Fitting a minibinder to a cupin surface

The site on this target, a cupin type-2 domain-containing protein, posed a problem of mixed chemistry. Its strands and loops set leucine, isoleucine and alanine beside glutamate, aspartate and arginine. Covering nonpolar groups is generally favorable, but taking water from a charged neighbor costs energy unless a new partner replaces it. All structures and binding outcomes described here were computed rather than measured.

Target sequence: MSWRWEKLSDCVERRYISGENVTVAQFILKEGCVVQRHSHPNEQITVVLQGLLEFDLGGRRLTAAAGDVVHIPPGVEHEVKAITDAVVIDVFSPPRSDWARGQDSYLRKN

Starting minibinder, 76 residues: MPYEVTAQVFPGRSGKYYFVIKVDEHTFVFVLEDGKVKLSYYNGEYADTNYDEEEPDAKAALAVAKEKALAIVAAR

A model of the two together, with the target as the first chain:
């Protein structure tokens, strides 16, 4: 199984692995990069490893810095902006089958 | 009881720095730009729409957070 970085845009890199019940992804975001507003049925836990991010969760804004954890319930619309260069780990359940089918355009337009 | 104060510093581009300073349950994000420290976020929201300067606990916490931010600047 490959844990290899994929450059999705000038400011977003992702690597991920899917198991039977979860996907684990790591993202590198450059300052100013925006993960466009989207939703998915997968529950998401984001762990911030480095940097400072701004989240908009269903219209509620919050900041998350290195060491913080953000919970995004299934189906909640969210948008993420890197206030600084940032690194996160995202955990999803069920697995991101949409990514396996190439349905990730919201990550490629920042 | 003394405040529980933590601070994290994040470099931004173009010479900016962000200070995430937590004072008890209060979280302040300051930006240092052009030698000036400005409060940008309070408890995750934009400070200019979310921070209530009339709330005594928040006012006291901000004073502590700003003192910490200025000390970080002076140590540079």
């Amino acid at each position: 199984m490959s844990w290899r970085w994929e450059k999705l845009s000038d400011c977003v890199e992702r690597r991920y692995i899917s198991g039977e019940n979860v996907t684990v992804a790591q993202f590198i975001l450059k300052e100013g990069c925006v993960v466009q507003r989207h939703s998915h049925p997968n529950e998401q836990i984001t762990v911030v490893l480095q940097g400072l991010l701004e989240f908009d969760l269903g219209g509620r804004r919050l900041t998350a810095a290195a060491g913080d954890v953000v919970h995004i319930p299934p189906g909640v619309e969210h948008e993420v902006k890197a206030i600084t260069d940032a690194v996160v780990i995202d955990v999803f359940s069920p697995p991101r089958s949409d990514w396996a089918r190439g349905q990730d355009s919201y990550l490629r337009k920042n | 009881m003394p405040y529980e104060v933590t601070a994290q510093v994040f470099p931004g581009r173009s010479g900016k720095y962000y200070f995430v300073i937590k004072v008890d349950e209060h979280t302040f994000v300051f930006v240092l730009e052009d030698g000036k420290v400005k409060l940008s976020y309070y408890n995750g929201e934009y400070a200019d729409t979310n921070y209530d300067e009339e709330e005594p606990d928040a006012k006291a916490a901000l004073a502590v957070a700003k003192e910490k931010a200025l000390a970080i600047v002076a140590a540079r």

Each round altered the baseline, the best design up to that point, beginning with this sequence.

Round 1 tried Phe10Trp in the binder's first strand, where phenylalanine lay against target Gly51, Leu52, Ala65 and Ala66. If this substitution was applied, binding was predicted to go down. The variant could not be placed reliably, perhaps because the larger ring did not fit. The baseline stood.

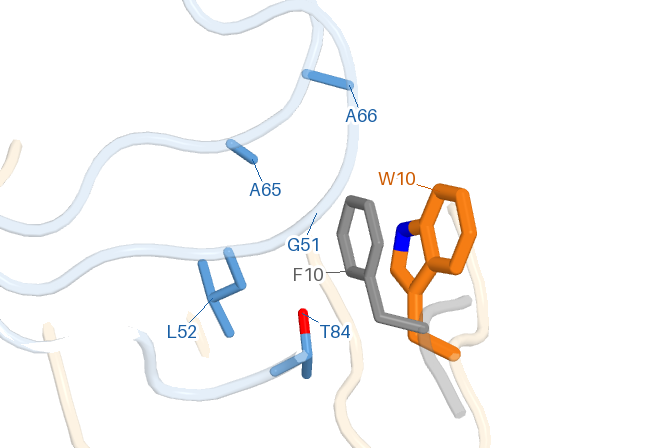
Phe10Trp overlaid on the earlier pose near target Gly51, Leu52, Ala65 and Ala66, with the old side chain gray, the new one orange and target residues blue. Each close-up shows one of several predicted models, with close polar atoms joined by dashes; some don't hold up in repeat predictions, and the text doesn't count them.

Round 2 combined Arg13Glu and Val29Ile. Binder Arg13, in the first strand, formed a salt bridge with target Asp85 and a backbone hydrogen bond with target Glu31, while third-strand Val29 grazed target Leu52 and Thr63. With both substitutions, the modelled binder appeared to bind far less tightly, and they were dropped. No dependable pose emerged. Repulsion between acids was a plausible cause, although neither substitution was tested alone.

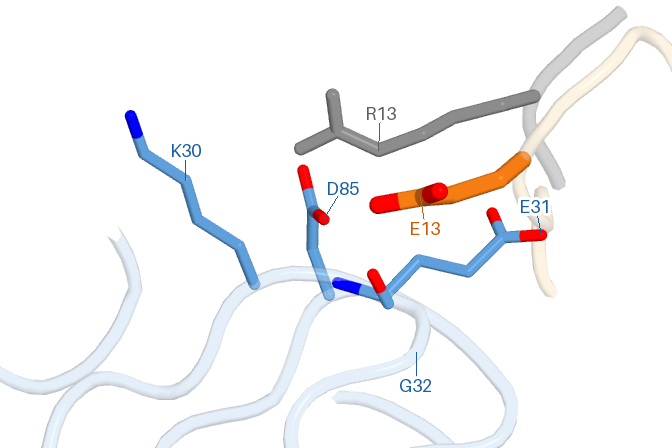
Arg13Glu overlaid on the earlier pose near target Lys30, Glu31 and Asp85.

Round 3 paired Pro11Lys with Ala71Glu. Binder Pro11, in the first strand, brushed target Thr84, and Ala71, in the helix, had no lasting target contact. The predictions suggested that the pair left the binder binding more tightly, and both entered the baseline. Contacts at these positions were unchanged and did not explain the gain. Replacing proline restores a backbone NH, which might have steadied the strand, but either substitution could have been responsible.

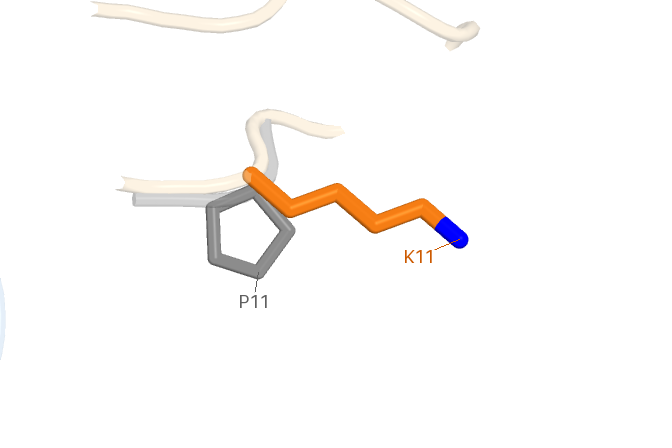
Pro11Lys, with no target residue near enough to draw.

Round 4 tested Tyr46Phe in a binder loop, where tyrosine hydrogen-bonded to target Glu54 and rested against it and Arg61. The prediction for Tyr46Phe: binding far below the baseline. Phenylalanine kept the Arg61 contact but lost Glu54. Since the two side chains differ only by a hydroxyl, its bond to the carboxylate probably mattered greatly. Tyrosine stayed.

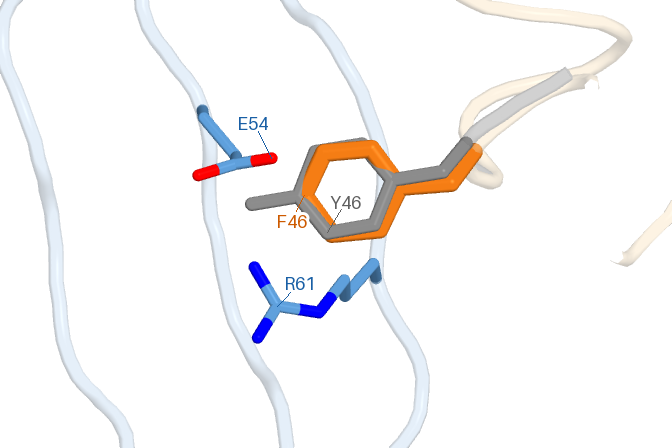
Tyr46Phe beside target Glu54 and Arg61.

Round 5 made Phe10Leu, replacing the binder ring that covered target Gly51, Leu52, Ala65 and Ala66. If leucine was used, binding was expected to fall, so phenylalanine remained. Leucine reached Gly51 and Leu52 but neither alanine, and binder Tyr41 lost its packing against target Glu54. Together with the tryptophan result, this suggested a patch suited to phenylalanine's size and flat shape.

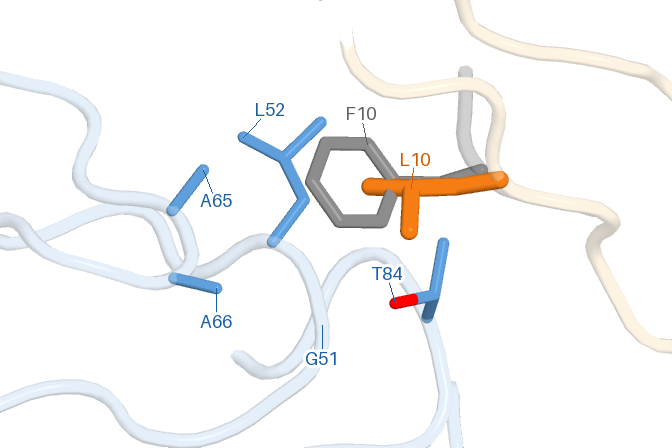
Phe10Leu beside target Gly51, Leu52, Ala65 and Ala66.

Round 6 introduced Asn43Glu at a binder loop position with no persistent target contact. With Asn43Glu, the binder appeared to hold much less tightly in the computation, and the baseline was kept. The glutamate skimmed target Leu62, while binder Tyr41 traded target Glu54 and Ile83 for Leu62 and the Thr63 backbone. Added negative charge may have shifted the interface away from Glu54.

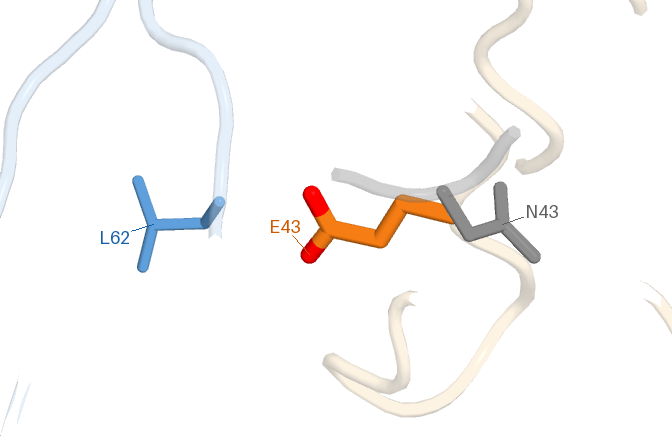
Asn43Glu beside target Leu62.

Round 7 examined Val20Leu in the binder's second strand, where valine sat against target Leu52 and Ala65. Going by the prediction, Val20Leu left the binder binding far more weakly, and it was discarded. No trustworthy arrangement was found. Leucine is longer and favors strands less than valine does, so it may have crowded a close fit.

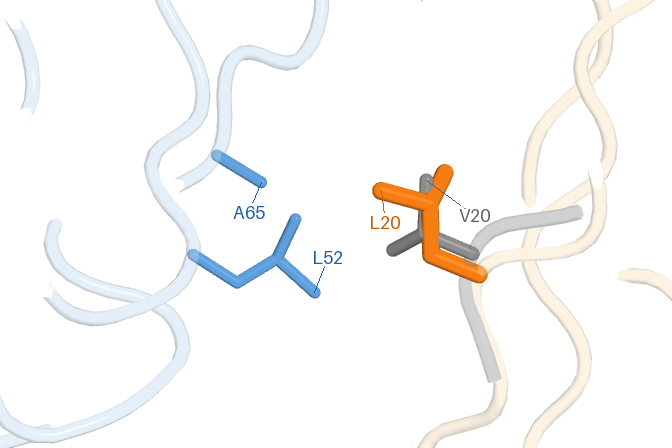
Val20Leu beside target Leu52 and Ala65.

Round 8 tried Tyr18Leu on the same binder strand, where tyrosine spanned target Leu52, Ile83 and Thr84. The computed result: binding sharply down against the baseline, which was retained. The variant's position was uncertain, but leucine probably could not cover this largely nonpolar patch as a broad ring did.

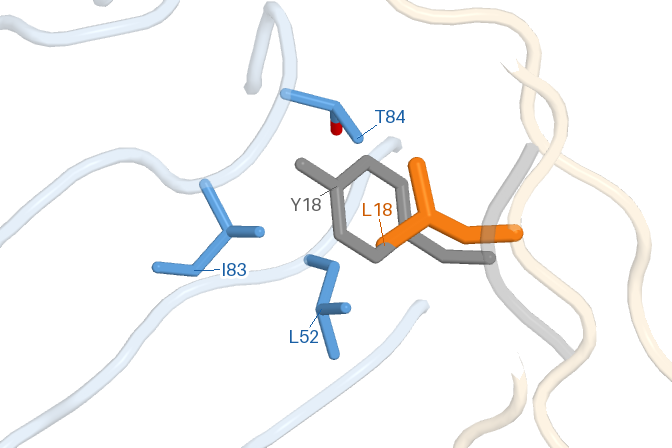
Tyr18Leu beside target Leu52, Ile83 and Thr84.

Round 9 made Tyr41Met in the binder's fourth strand. The tyrosine hydrogen-bonded to target Glu54 and lay across Glu54, Thr63 and Ile83. If methionine took its place, binding was predicted to drop steeply, so tyrosine stayed. No reliable complex resulted, plausibly because methionine offered neither a hydrogen-bond donor nor a rigid face.

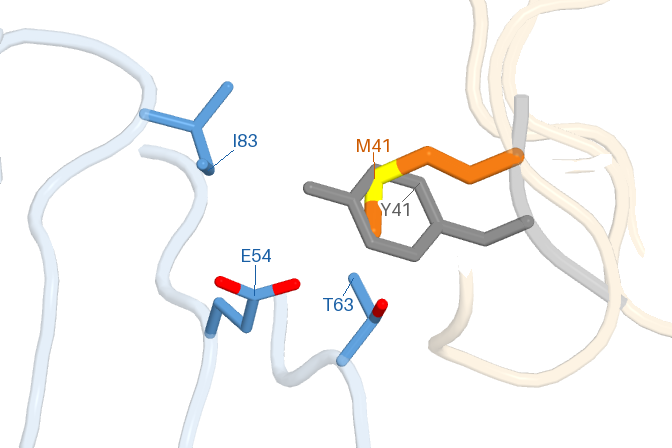
Tyr41Met beside target Glu54, Thr63 and Ile83.

Round 10 joined Tyr41Arg to Glu45Gln. Binder Tyr41 had the contacts just described, and the binder's loop residue Glu45 leaned on target Arg61. With this pair, the modelled binder appeared to bind less tightly, and neither was kept. Arginine formed a salt bridge with target Glu54 but lost the ring's packing, and glutamine only grazed Arg61. Charge pairing apparently could not make up for the lost surface, though the two effects were not separated.

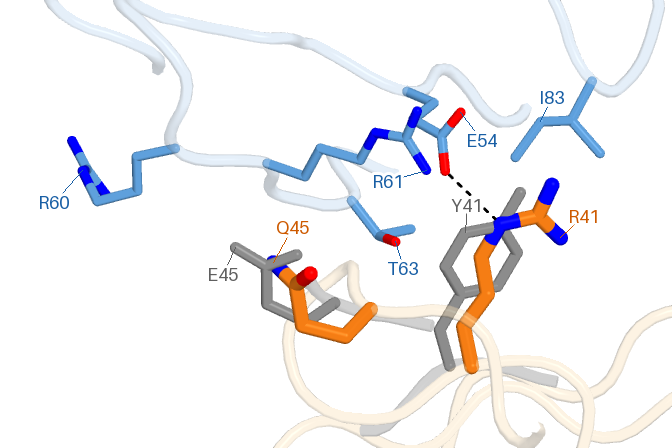
Tyr41Arg and Glu45Gln near target Glu54, Arg61, Thr63 and Ile83.

Round 11 tested Lys22Arg in the binder's second strand, where lysine formed a salt bridge with target Asp68. As modelled, Lys22Arg probably left the binder binding more tightly, and it joined the baseline. The salt bridge persisted, with no new partner. Arginine's flat guanidinium group can engage both carboxylate oxygens, which may have improved the existing pairing.

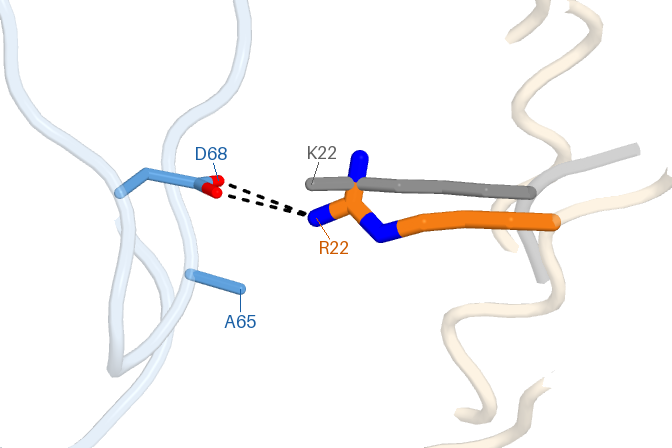
Lys22Arg beside target Ala65 and Asp68.

Round 12 introduced Tyr42Val in the binder's fourth strand, at a residue that made no consistent contact with the target. The prediction for Tyr42Val: binding up on the baseline, so it was carried forward. Valine made no steady contact either. Elsewhere, binder Val20 regained a contact with target Ala65 seen in earlier models, and binder Glu45 eased away from target Arg61. The benefit was presumably indirect, perhaps through valine's preference for strands.

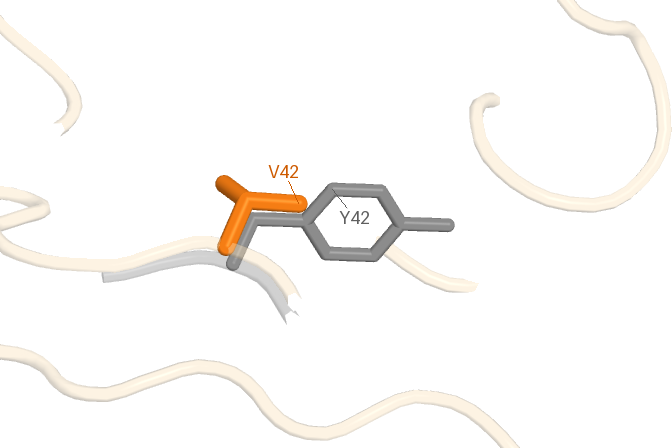
Tyr42Val, with no target residue near enough to draw.

Round 13 combined Asn43Asp and Tyr46His in the binder loop. Asn43 had no regular partner, whereas Tyr46 hydrogen-bonded to target Glu54 and pressed against it and Arg61. If both were applied, binding was expected to go down, and the baseline stood. Histidine kept the hydrogen bond without the packing, aspartate brushed Arg61, and binder Tyr41 lost its bond to Glu54. The smaller ring, the added acid or both could have been responsible.

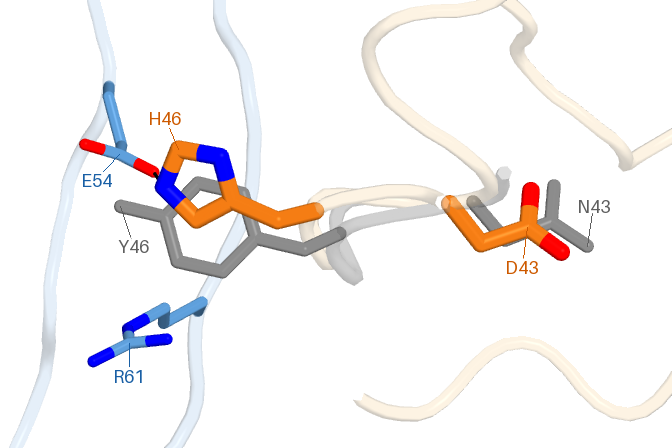
Tyr46His and Asn43Asp near target Glu54 and Arg61.

Round 14 paired Gly44Lys with Glu45Gln in that loop. Binder Gly44 lightly touched target Arg61, Leu62 and Thr63, and Glu45 just reached Arg61. With the pair, the binder appeared to bind far less tightly in the prediction, and both were set aside. Lysine found no stable partner, glutamine skimmed target Arg60, and binder Tyr41 lost its Glu54 hydrogen bond and Thr63 packing. The loop may have needed glycine's small size or backbone freedom, though that was not isolated.

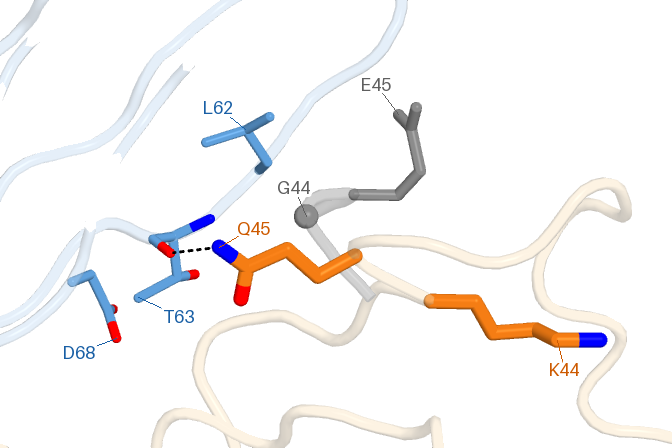
Glu45Gln and Gly44Lys, with the old binder overlaid on the new pose, near target Leu62, Thr63 and Asp68.

Round 15 tried Gly12Tyr in the binder's first strand, where glycine grazed target Glu31 and Thr84. By the computation, Gly12Tyr left the binder binding much less tightly, so glycine remained. The variant had no convincing placement. A bulky ring may have kept the strand from approaching the target's loops.

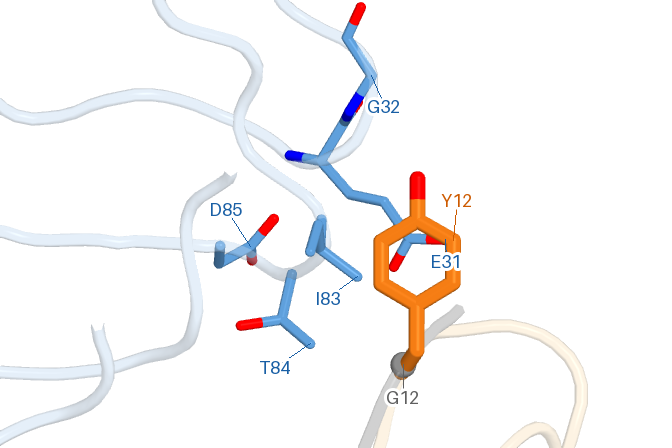
Gly12Tyr overlaid on the earlier pose near target Glu31, Ile83, Thr84 and Asp85.

Round 16 combined Val29Tyr and Gly44Gln. Binder Val29 made glancing contact with target Leu52 and Thr63, as binder Gly44 did with Arg61, Leu62 and Thr63. The predicted result: binding far below the baseline, and neither was adopted. The new tyrosine settled against Leu52 and Thr63 and hydrogen-bonded to the Thr63 backbone, while glutamine found no partner. However, binder Phe10, Val20 and Tyr41 lost packing against target Ala66, Leu52 and Glu54, respectively. Either substitution might have displaced the surrounding interface.

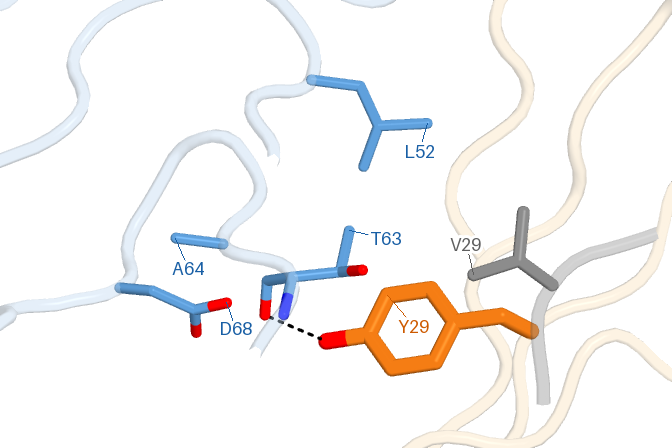
Val29Tyr beside target Leu52, Thr63, Ala64 and Asp68.

Round 17 tested Phe10Ser, at the binder ring that now rested on target Gly51, Ala65 and Ala66. If serine was substituted, binding was predicted to fall a long way, and phenylalanine was retained. Serine only brushed target Gly51, Leu52 and Thr84, and binder Tyr41 and Tyr46 both lost their hydrogen bonds to target Glu54. Removing the ring seemed to loosen the wider interface.

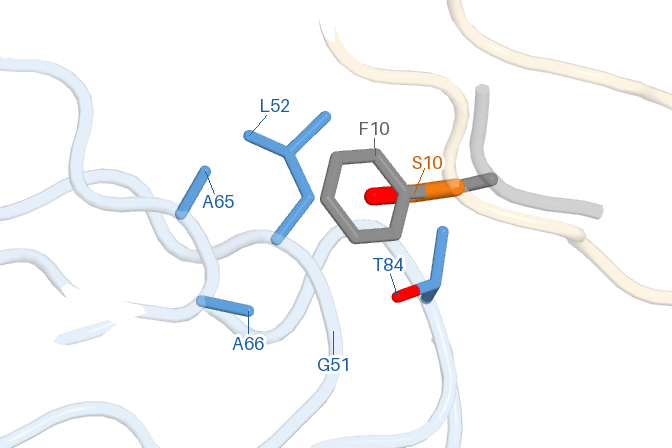
Phe10Ser beside target Gly51, Leu52, Ala65, Ala66 and Thr84.

The best design overall carried Pro11Lys, Lys22Arg, Tyr42Val and Ala71Glu. Its interface was confidently modelled, and its predicted binding was far better than that of the start.

Final sequence: MPYEVTAQVFKGRSGKYYFVIRVDEHTFVFVLEDGKVKLSYVNGEYADTNYDEEEPDAKAALAVAKEKALEIVAAR

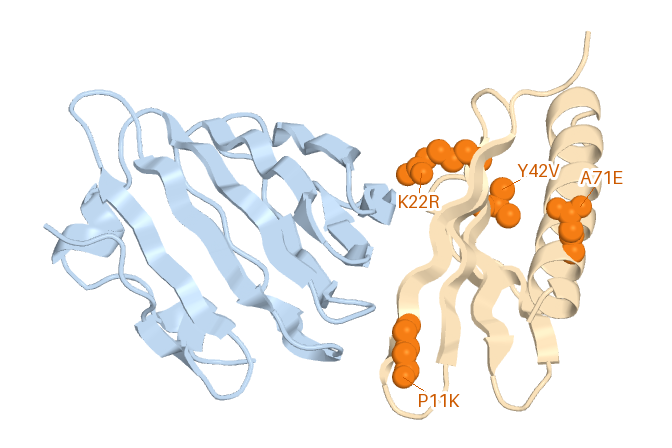
The whole final complex, with the target pale blue, the binder pale orange and side chains that differ from the start as orange spheres.

The predictions favored a binder that covered the target's nonpolar patch with closely fitted side chains: Phe10 over target Gly51, Ala65 and Ala66, Tyr18 over Leu52, Ile83 and Thr84, and compact Val20 against Leu52 and Ala65. For the target's acids, they favored binder Tyr41 and Tyr46, each supplying both a packing ring and a hydroxyl for Glu54, along with Arg22 facing Asp68 and Arg13 facing Asp85. Binder Gln8 hydrogen-bonded to the target's Ala66 backbone but was never varied.

Around these contacts, the predictions favored keeping glycine at binder position 12 and probably at 44, with valine at 42 and the Lys11 and Glu71 pair. They argued against resizing residue 10, lengthening residue 20, replacing the contacting tyrosines, or placing an acid at 43 and probably at 13. A new contact was of little predicted value when it came with the loss of those already in place.